User: The target is a ribosomal protein eL8/eL30/eS12/Gadd45 domain-containing protein from a Latescibacteria bacterium: MGKVEEYLGLAAKAGKVAAGRTAVEKALWRGRGYLVLLTRECGRDVQRRFRGLAERFGVPVAPVDGDLGRAIGMPGKVVAVLTDPNLARQVLLNIDKDRLERAIPLATPD

The starting nanobody is: QVQLVESGGGLVQAGGSLRLSCAASGSVSGLKSMGWYRQAPGKQRDFLAVIYDFGGSDYADSVKGRFTISRDNAKNTAYLQMNSLKVEDTAVYYCAAIAGRYSPRVYWGQGTQVTVSS

A model of the two together, with the target as the first chain:
């Protein structure tokens, strides 16, 4: 998560993050969203709603396996959207890399 | 929804080379990153390499310079070229992929055995 947290912090300092349900919806409707971020702690309804909105606007979704709110300086936020295309690309790349580098599947019998 | 099938494993002498393939099928329109891992008996599964749909790749330090990951996007297939193989490279090799633009998931293959003899 080190590089992901670093890029998220940079995006927040640059004013390129909208965080929270209302702010993310607003950014998506205004055409300013480039990557939607969801934590595992957000509930199923929040997951469904924001994946649906992201799909409607053609904006990719990436899961965050850490404390998103802390990384962006907005404690308690479980959903955010990056509003800069270059930062969105870097965050997505590093989330994908971390997931593949750290993925250890649970063995499933049969 | 995505199935991954590895092939190309087998027995090879130390110093030899082997090329692994991982073919993805199913809901592959959202296929993004593909990677390779290995697991030796009694050890944890180790990351080896990852390649992204837009190009670009990264490697674990332990295999950098000996292993090369590549992909053919038209065939939804990733490859691992393994050169200068050592007995310590003996393991089951697994392919993994991330797929899904709006609900991304990690998918795993069943593995292919690579055995390096001295």
């Amino acid at each position: 998560m080190g590089k992901v947290e670093e890029y998220l912090g940079l995006a927040a300092k640059a004013g390129k993050v909208a965080a929270g349900r209302t702010a993310v919806e607003k950014a998506l409707w205004r055409g300013r969203g480039y990557l939607v971020l969801l934590t595992r702690e957000c509930g199923r309804d929040v997951q469904r709603r924001f994946r649906g909105l992201a799909e409607r606007f053609g904006v990719p979704v990436a899961p965050v396996d850490g404390d998103l709110g802390r990384a962006i300086g907005m404690p308690g936020k479980v959903v955010a959207v990056l509003t800069d295309p270059n930062l969105a690309r870097q965050v997505l790349l590093n989330i994908d890399k971390d997931r593949l580098e750290r993925a250890i599947p649970l063995a499933t019998p049969d | 929804q995505v199935q991954l099938v590895e092939s190309g494993g087998g027995l090879v002498q130390a110093g030899g080379s082997l090329r692994l393939s991982c073919a993805a099928s199913g809901s592959v329109s959202g296929l993004k990153s593909m990677g390779w891992y290995r697991q030796a008996p009694g050890k944890q599964r180790d990351f080896l390499a990852v390649i992204y749909d837009f190009g670009g790749s990264d490697y674990a330090d332990s295999v950098k310079g000996r292993f090369t990951i590549s992909r053919d996007n038209a065939k939804n297939t990733a490859y691992l070229q393994m050169n200068s193989l050592k007995v310590e490279d003996t393991a089951v090799y697994y392919c993994a992929a991330i797929a899904g633009r709006y609900s991304p998931r990690v998918y795993w293959g069943q593995g292919t055995q690579v055995t390096v003899s001295s």

How does it sit on the target?

Expert: Its CDR3 lies against the target's Arg51 to Val61 stretch, while Lys32 and Asp58 form salt bridges with target Asp96 and Lys97. Binder Tyr37, Val50 and Ile98 surround target Leu100, and Tyr52 and Phe54 cover target Leu93. Numbering is sequential along each chain, not an antibody scheme. All structures and binding effects here are computed and would need confirming by experiment.

User: Is binding impaired by p.Gly35Ser with p.Val50Ala?

Expert: Yes, it is predicted to be impaired. Binder Val50 rests on target Leu100, which Gly35 only grazes. The mutant has no reliable pose; lost packing or added crowding could be responsible.

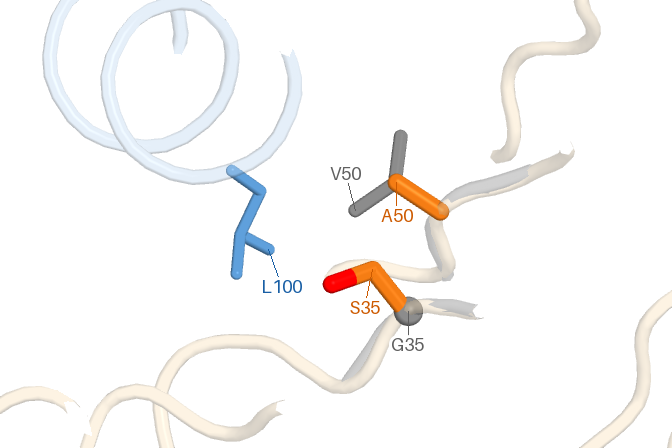
p.Gly35Ser and p.Val50Ala overlaid on the earlier pose near target Leu100, with old side chains gray, new ones orange and target residues blue. In every panel, a dashed line is a polar contact in that particular model; the text goes by what most predictions agree on, which may be fewer bonds.

User: Is p.Tyr102Trp with p.Ser103Pro likely to be harmful?

Expert: Yes, it is expected to be very harmful. Binder Tyr102 spreads over target Ala54, Glu55 and Gly58 to Pro60, while Ser103 meets target Arg51. The mutant cannot be placed confidently. The larger ring may not fit, or proline may distort the loop.

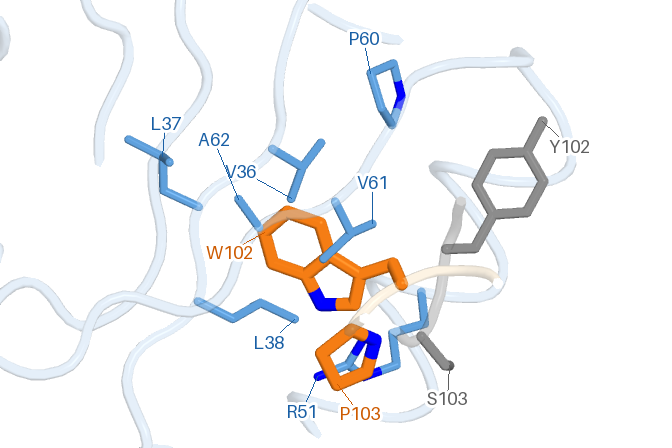
p.Tyr102Trp and p.Ser103Pro overlaid on the earlier pose near target Arg51, Pro60 and Val61.

User: What is your best estimate for p.Arg101Tyr: does it strengthen, weaken or preserve binding?

Expert: Weakens it, by this estimate. Binder Arg101 lies on target Pro60 and hydrogen-bonds to the backbones of Gly58 and Val61. A rigid ring may fit badly there, though the mutant's pose is uncertain.

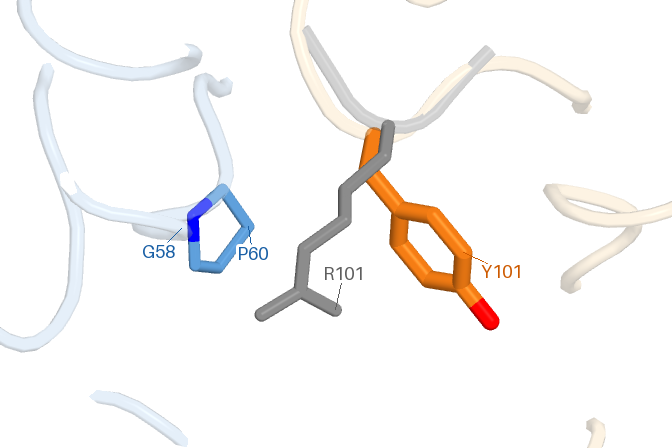
p.Arg101Tyr beside target Gly58 and Pro60.

User: Would the p.Gly35Glu mutant bind more weakly than the running best, or more strongly?

Expert: Much more weakly, by prediction, and no dependable pose emerges. Binder Gly35 sits at the edge of target Leu100, where glutamate probably forces bulk and charge into a tight, greasy space.

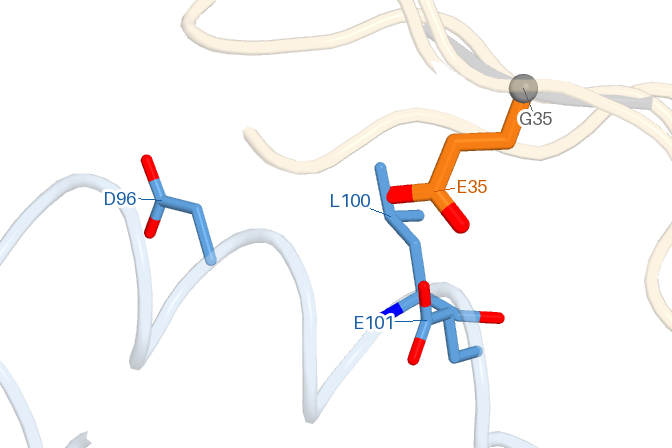
p.Gly35Glu overlaid on the earlier pose near target Asp96, Leu100 and Glu101.

User: Is p.Lys32Arg a favourable change?

Expert: Yes, it is predicted to be favourable, and this mutant replaces the start as the running best. The CDR1 arginine keeps the salt bridge to target Asp96 and also reaches Leu92. That extra packing seems to outweigh the nearby positive charge of target Arg99.

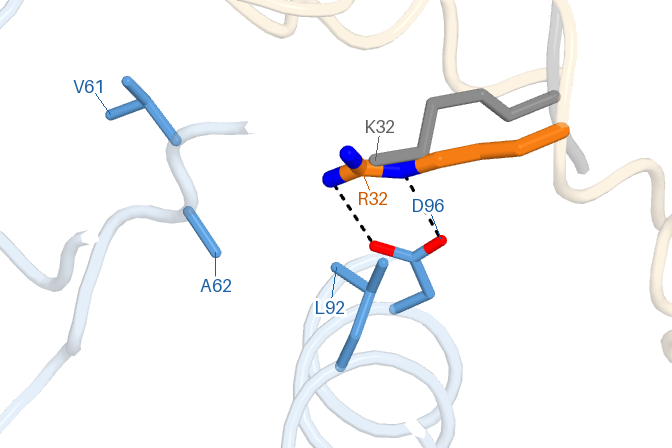
p.Lys32Arg beside target Leu92 and Asp96.

User: Give a verdict on p.Arg101Ser: tighter, looser or the same?

Expert: About the same, as modelled, so Arg101 stays. Serine gives up target Gly58 and Pro60 but keeps the backbone hydrogen bond with Val61. The main chain apparently matters most here, although tyrosine shows that not every side chain is tolerated.

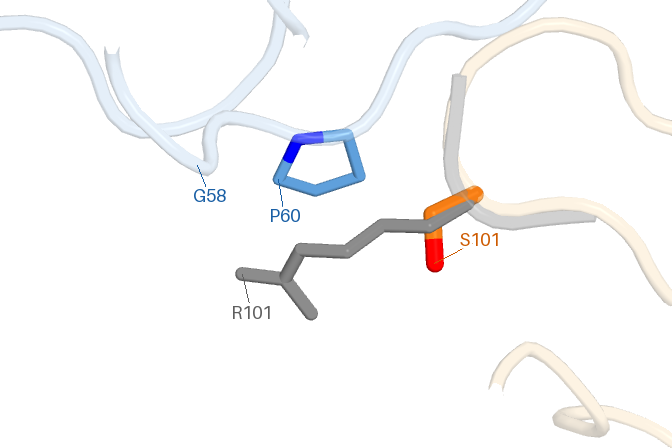
p.Arg101Ser beside target Gly58 and Pro60.

User: Is binding impaired by p.Ser33Asn?

Expert: Yes, severely, in the prediction. Binder Ser33 nestles against target Asp96 and hydrogen-bonds to it. The mutant lacks a trustworthy pose, perhaps because the longer amide cannot reproduce the hydroxyl's geometry.

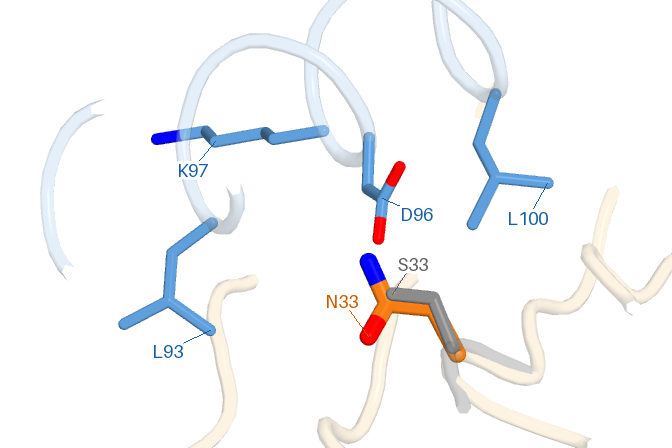
p.Ser33Asn among target Leu93, Asp96, Lys97 and Leu100.

User: Is p.Arg32Ile with p.Ile98Tyr likely to be harmful?

Expert: Yes, great harm is predicted. Isoleucine cannot replace binder Arg32's salt bridge to target Asp96, and tyrosine may crowd the spot where Ile98 meets target Asp96, Arg99 and Leu100. The pose is unresolved, and neither mutation can be blamed alone.

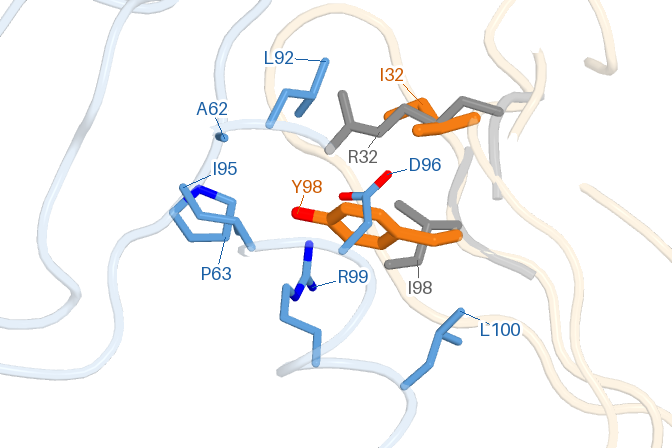
p.Arg32Ile and p.Ile98Tyr overlaid on the earlier pose near target Leu92, Asp96, Arg99 and Leu100.

User: By your best estimate, does p.Asp58Glu strengthen, weaken or preserve binding?

Expert: Preserves it, by this estimate, and the binder keeps Asp58. Both acids lie against target Lys97 and form a salt bridge with it, so the flexible lysine probably accommodates the extra length.

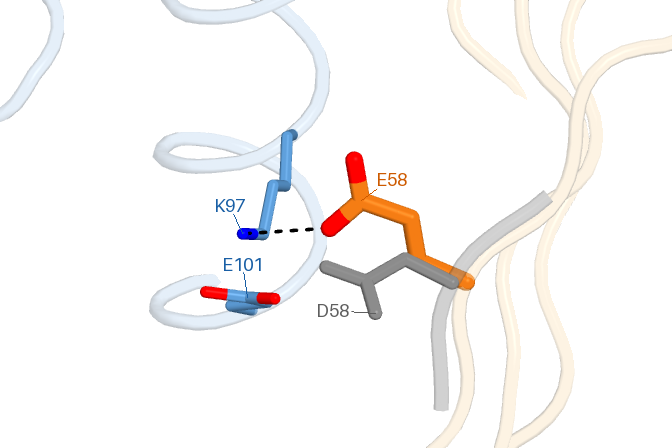
p.Asp58Glu beside target Lys97 and Glu101.

User: Would p.Ser103Arg make binding weaker or stronger?

Expert: Stronger, as computed, making this the running best. Binder Ser103 only brushes target Arg51, whereas arginine packs against it. Two positive charges come close, but arginines can stack, and the added contact may outweigh the repulsion.

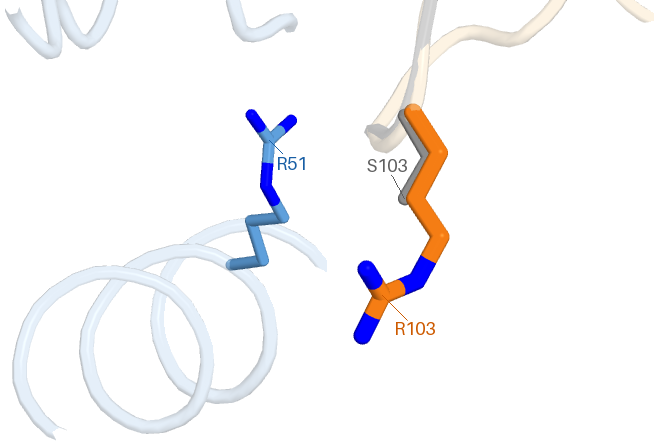
p.Ser103Arg beside target Arg51.

User: Could you say whether p.Ser33Thr is favourable?

Expert: Yes, it is modelled as favourable and joins the running best. Threonine retains the hydrogen bond to target Asp96 and adds contact with Leu100. Unlike asparagine, it keeps the hydroxyl, and its methyl group plausibly supplies the extra packing.

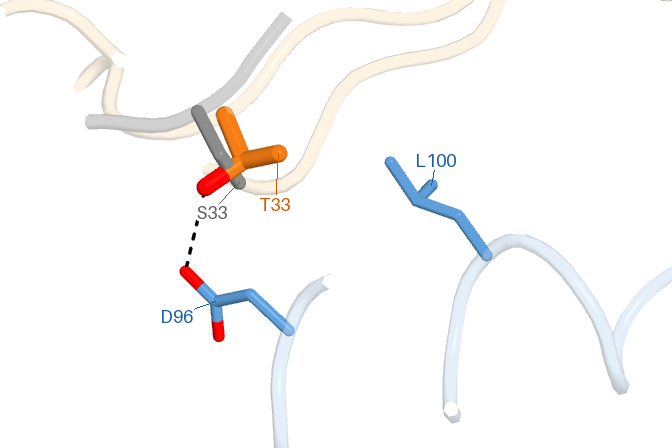
p.Ser33Thr beside target Asp96 and Leu100.

User: Give a verdict on p.Arg101Ser with p.Val106Thr: tighter, looser or the same?

Expert: About the same, by prediction, so the pair is not kept. Serine again holds the backbone bond to target Val61. Binder Val106 merely skims target Arg99, Leu100 and Ala103, and the similarly sized threonine skims the first two.

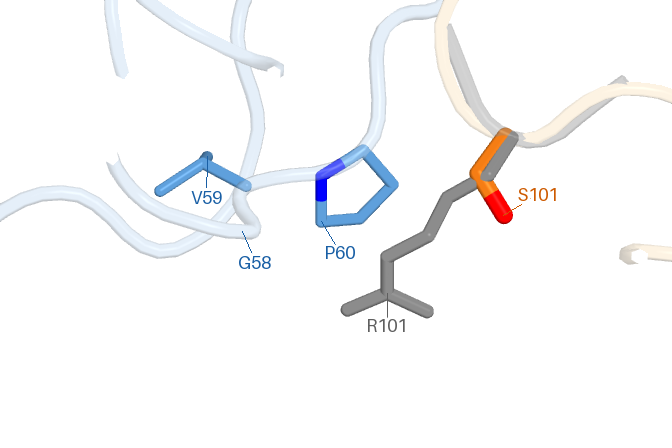
p.Arg101Ser beside target Gly58, Val59 and Pro60.

User: Is binding impaired by p.Gly100Ile?

Expert: Yes, it is predicted to be badly impaired. Binder Gly100 has no lasting target contact and the mutant has no convincing pose, so contacts don't explain this. CDR3 may need glycine's small size or backbone freedom.

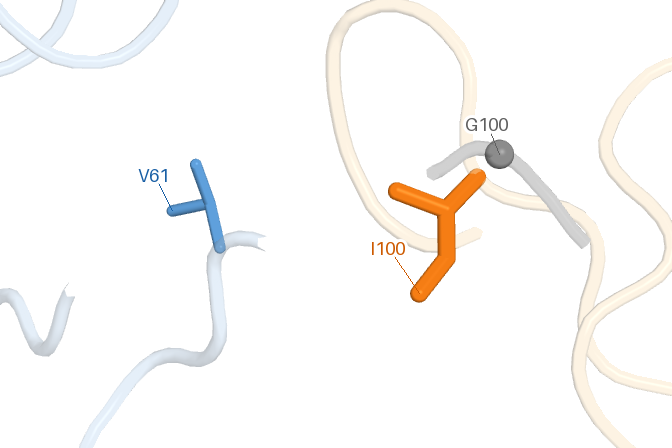
p.Gly100Ile near target Val61.

User: Is p.Asp58Tyr with p.Tyr102Lys likely to be harmful?

Expert: Yes, very harmful, as modelled. The nanobody adopts a different pose: Tyr58 meets target Leu100 instead of pairing with Lys97, and binder Lys102 only grazes target Trp29 and Phe57. The salt bridge and the broad aromatic contact vanish together, so their shares are unclear.

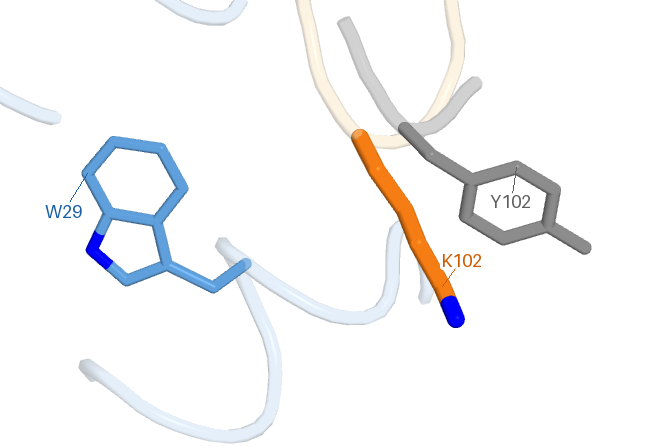
p.Tyr102Lys near target Trp29, with the old binder overlaid on the new pose.

User: What is your estimate for p.Tyr102Asn: does it strengthen, weaken or preserve binding?

Expert: Weakens it greatly, by this estimate. Asparagine keeps the backbone hydrogen bond to target Arg51 and adds another to that residue, but loses the ring's packing across target Ala54, Glu55, Gly58, Val59 and Val61. That coverage seems worth more than the new bond and the contacts gained elsewhere.

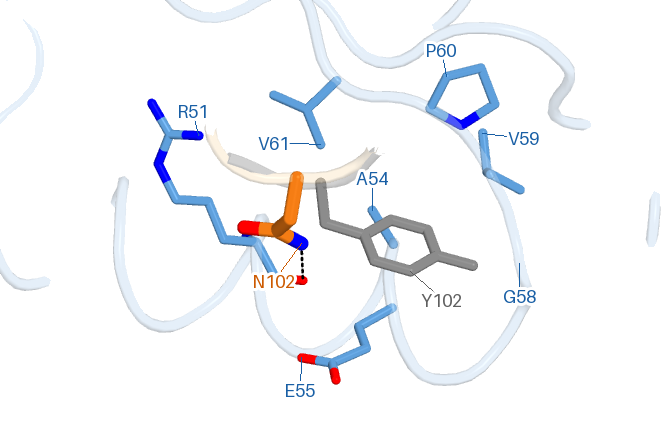
p.Tyr102Asn among target Arg51, Ala54, Glu55 and Gly58 to Val61.

User: Would p.Pro104Asp bind more weakly or more strongly than the running best?

Expert: Probably neither; predicted binding is roughly equal, and Pro104 stays. Aspartate trades proline's packing on target Val61 for a salt bridge with Arg99, while approaching the negative target Asp96. The gains and costs may cancel.

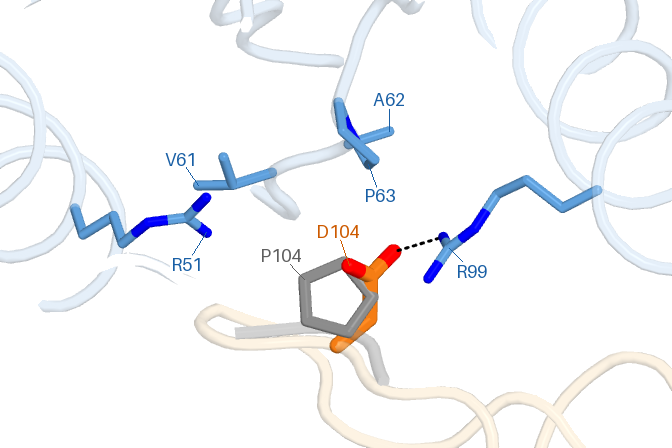
p.Pro104Asp near target Arg51, Val61 and Arg99.

User: Is p.Tyr52Met with p.Val106Thr favourable?

Expert: Yes, highly favourable in the prediction, and both enter the running best. Methionine loses tyrosine's hydrogen bond to the backbone of target Leu93, but contacts both Leu92 and Leu93, plausibly moulding to them. Binder Thr106 still only skims the target and was part of a neutral pair earlier. That points to Met52, though no mutant isolates it.

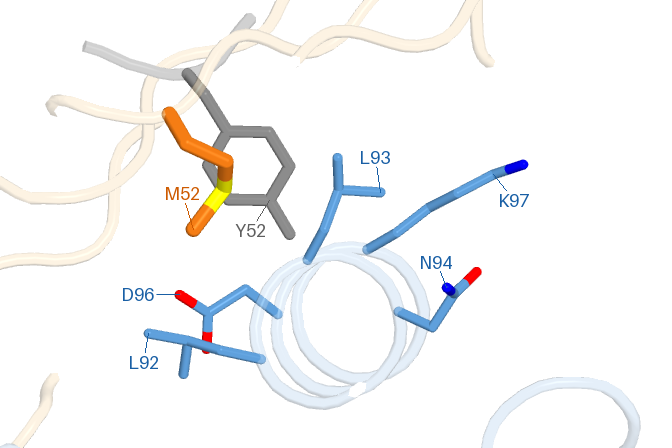
p.Tyr52Met beside target Leu92, Leu93 and Asp96.

User: Give a verdict on p.Met52Val: tighter, looser or the same?

Expert: Far looser, as computed. Valine touches target Leu93 but no longer Leu92, and new contacts from binder Val50, Phe54 and Thr106 don't compensate. The position seems to need reach as well as hydrophobicity.

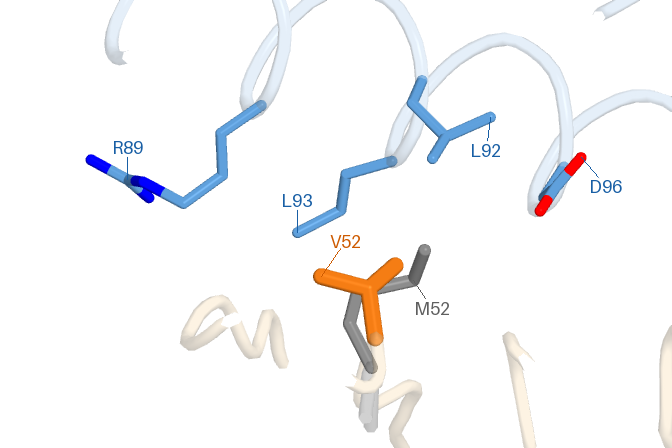
p.Met52Val beside target Arg89, Leu92 and Leu93.

User: Is binding impaired by p.Asp58Phe?

Expert: Yes, a large loss is predicted. The salt bridge to target Lys97 disappears and the pose changes, with the ring settling among target Pro60, Leu92, Leu100 and Ala103 to Pro105. Since glutamate is tolerated and both aromatic mutants shift, an acid here probably helps orient the nanobody.

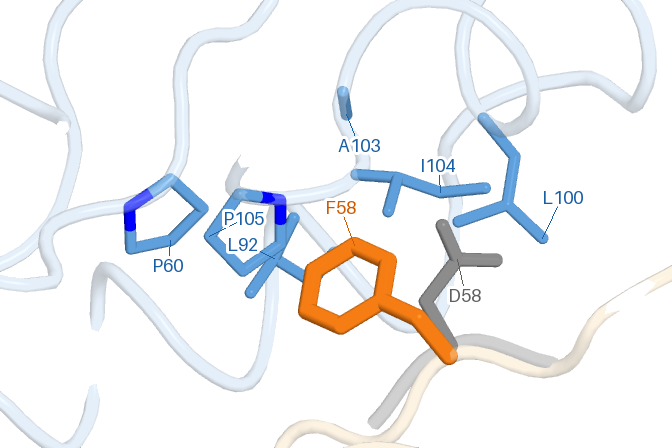
p.Asp58Phe near target Pro60, Leu92, Leu100 and Pro105, with the old binder overlaid on the new pose.

User: Which design comes out best overall?

Expert: The one carrying p.Lys32Arg, p.Ser33Thr, p.Tyr52Met, p.Ser103Arg and p.Val106Thr: QVQLVESGGGLVQAGGSLRLSCAASGSVSGLRTMGWYRQAPGKQRDFLAVIMDFGGSDYADSVKGRFTISRDNAKNTAYLQMNSLKVEDTAVYYCAAIAGRYRPRTYWGQGTQVTVSS

It is predicted to bind far better than the start, with a confidently modelled interface.

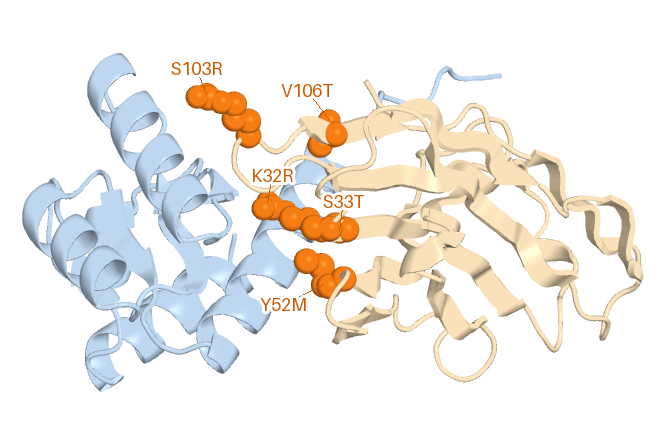
The final complex, with the target pale blue, the binder pale orange and side chains that differ from the start as orange spheres.

User: What does this target want from a binder?

Expert: Along the target's helical Leu92 to Leu100 stretch, the predictions favour polar anchors with close packing around them. Binder Arg32 and the small hydroxyl-bearing Thr33 hold target Asp96, and an acid at binder position 58 pairs with target Lys97. A long, flexible hydrophobe, Met52, covers target Leu92 and Leu93, while binder Tyr37 and Ile98 enclose target Leu100.

In CDR3, they favour Tyr102's ring across the target's Ala54 to Val61 patch, Arg103 against target Arg51, and a backbone bond from position 101 to target Val61. Binder positions 104 and 106 appear more forgiving.

They argue against bulk at binder Gly35 or Gly100, asparagine at 33, a short branched residue at 52, aromatics at 58 or 101, and replacing Tyr102.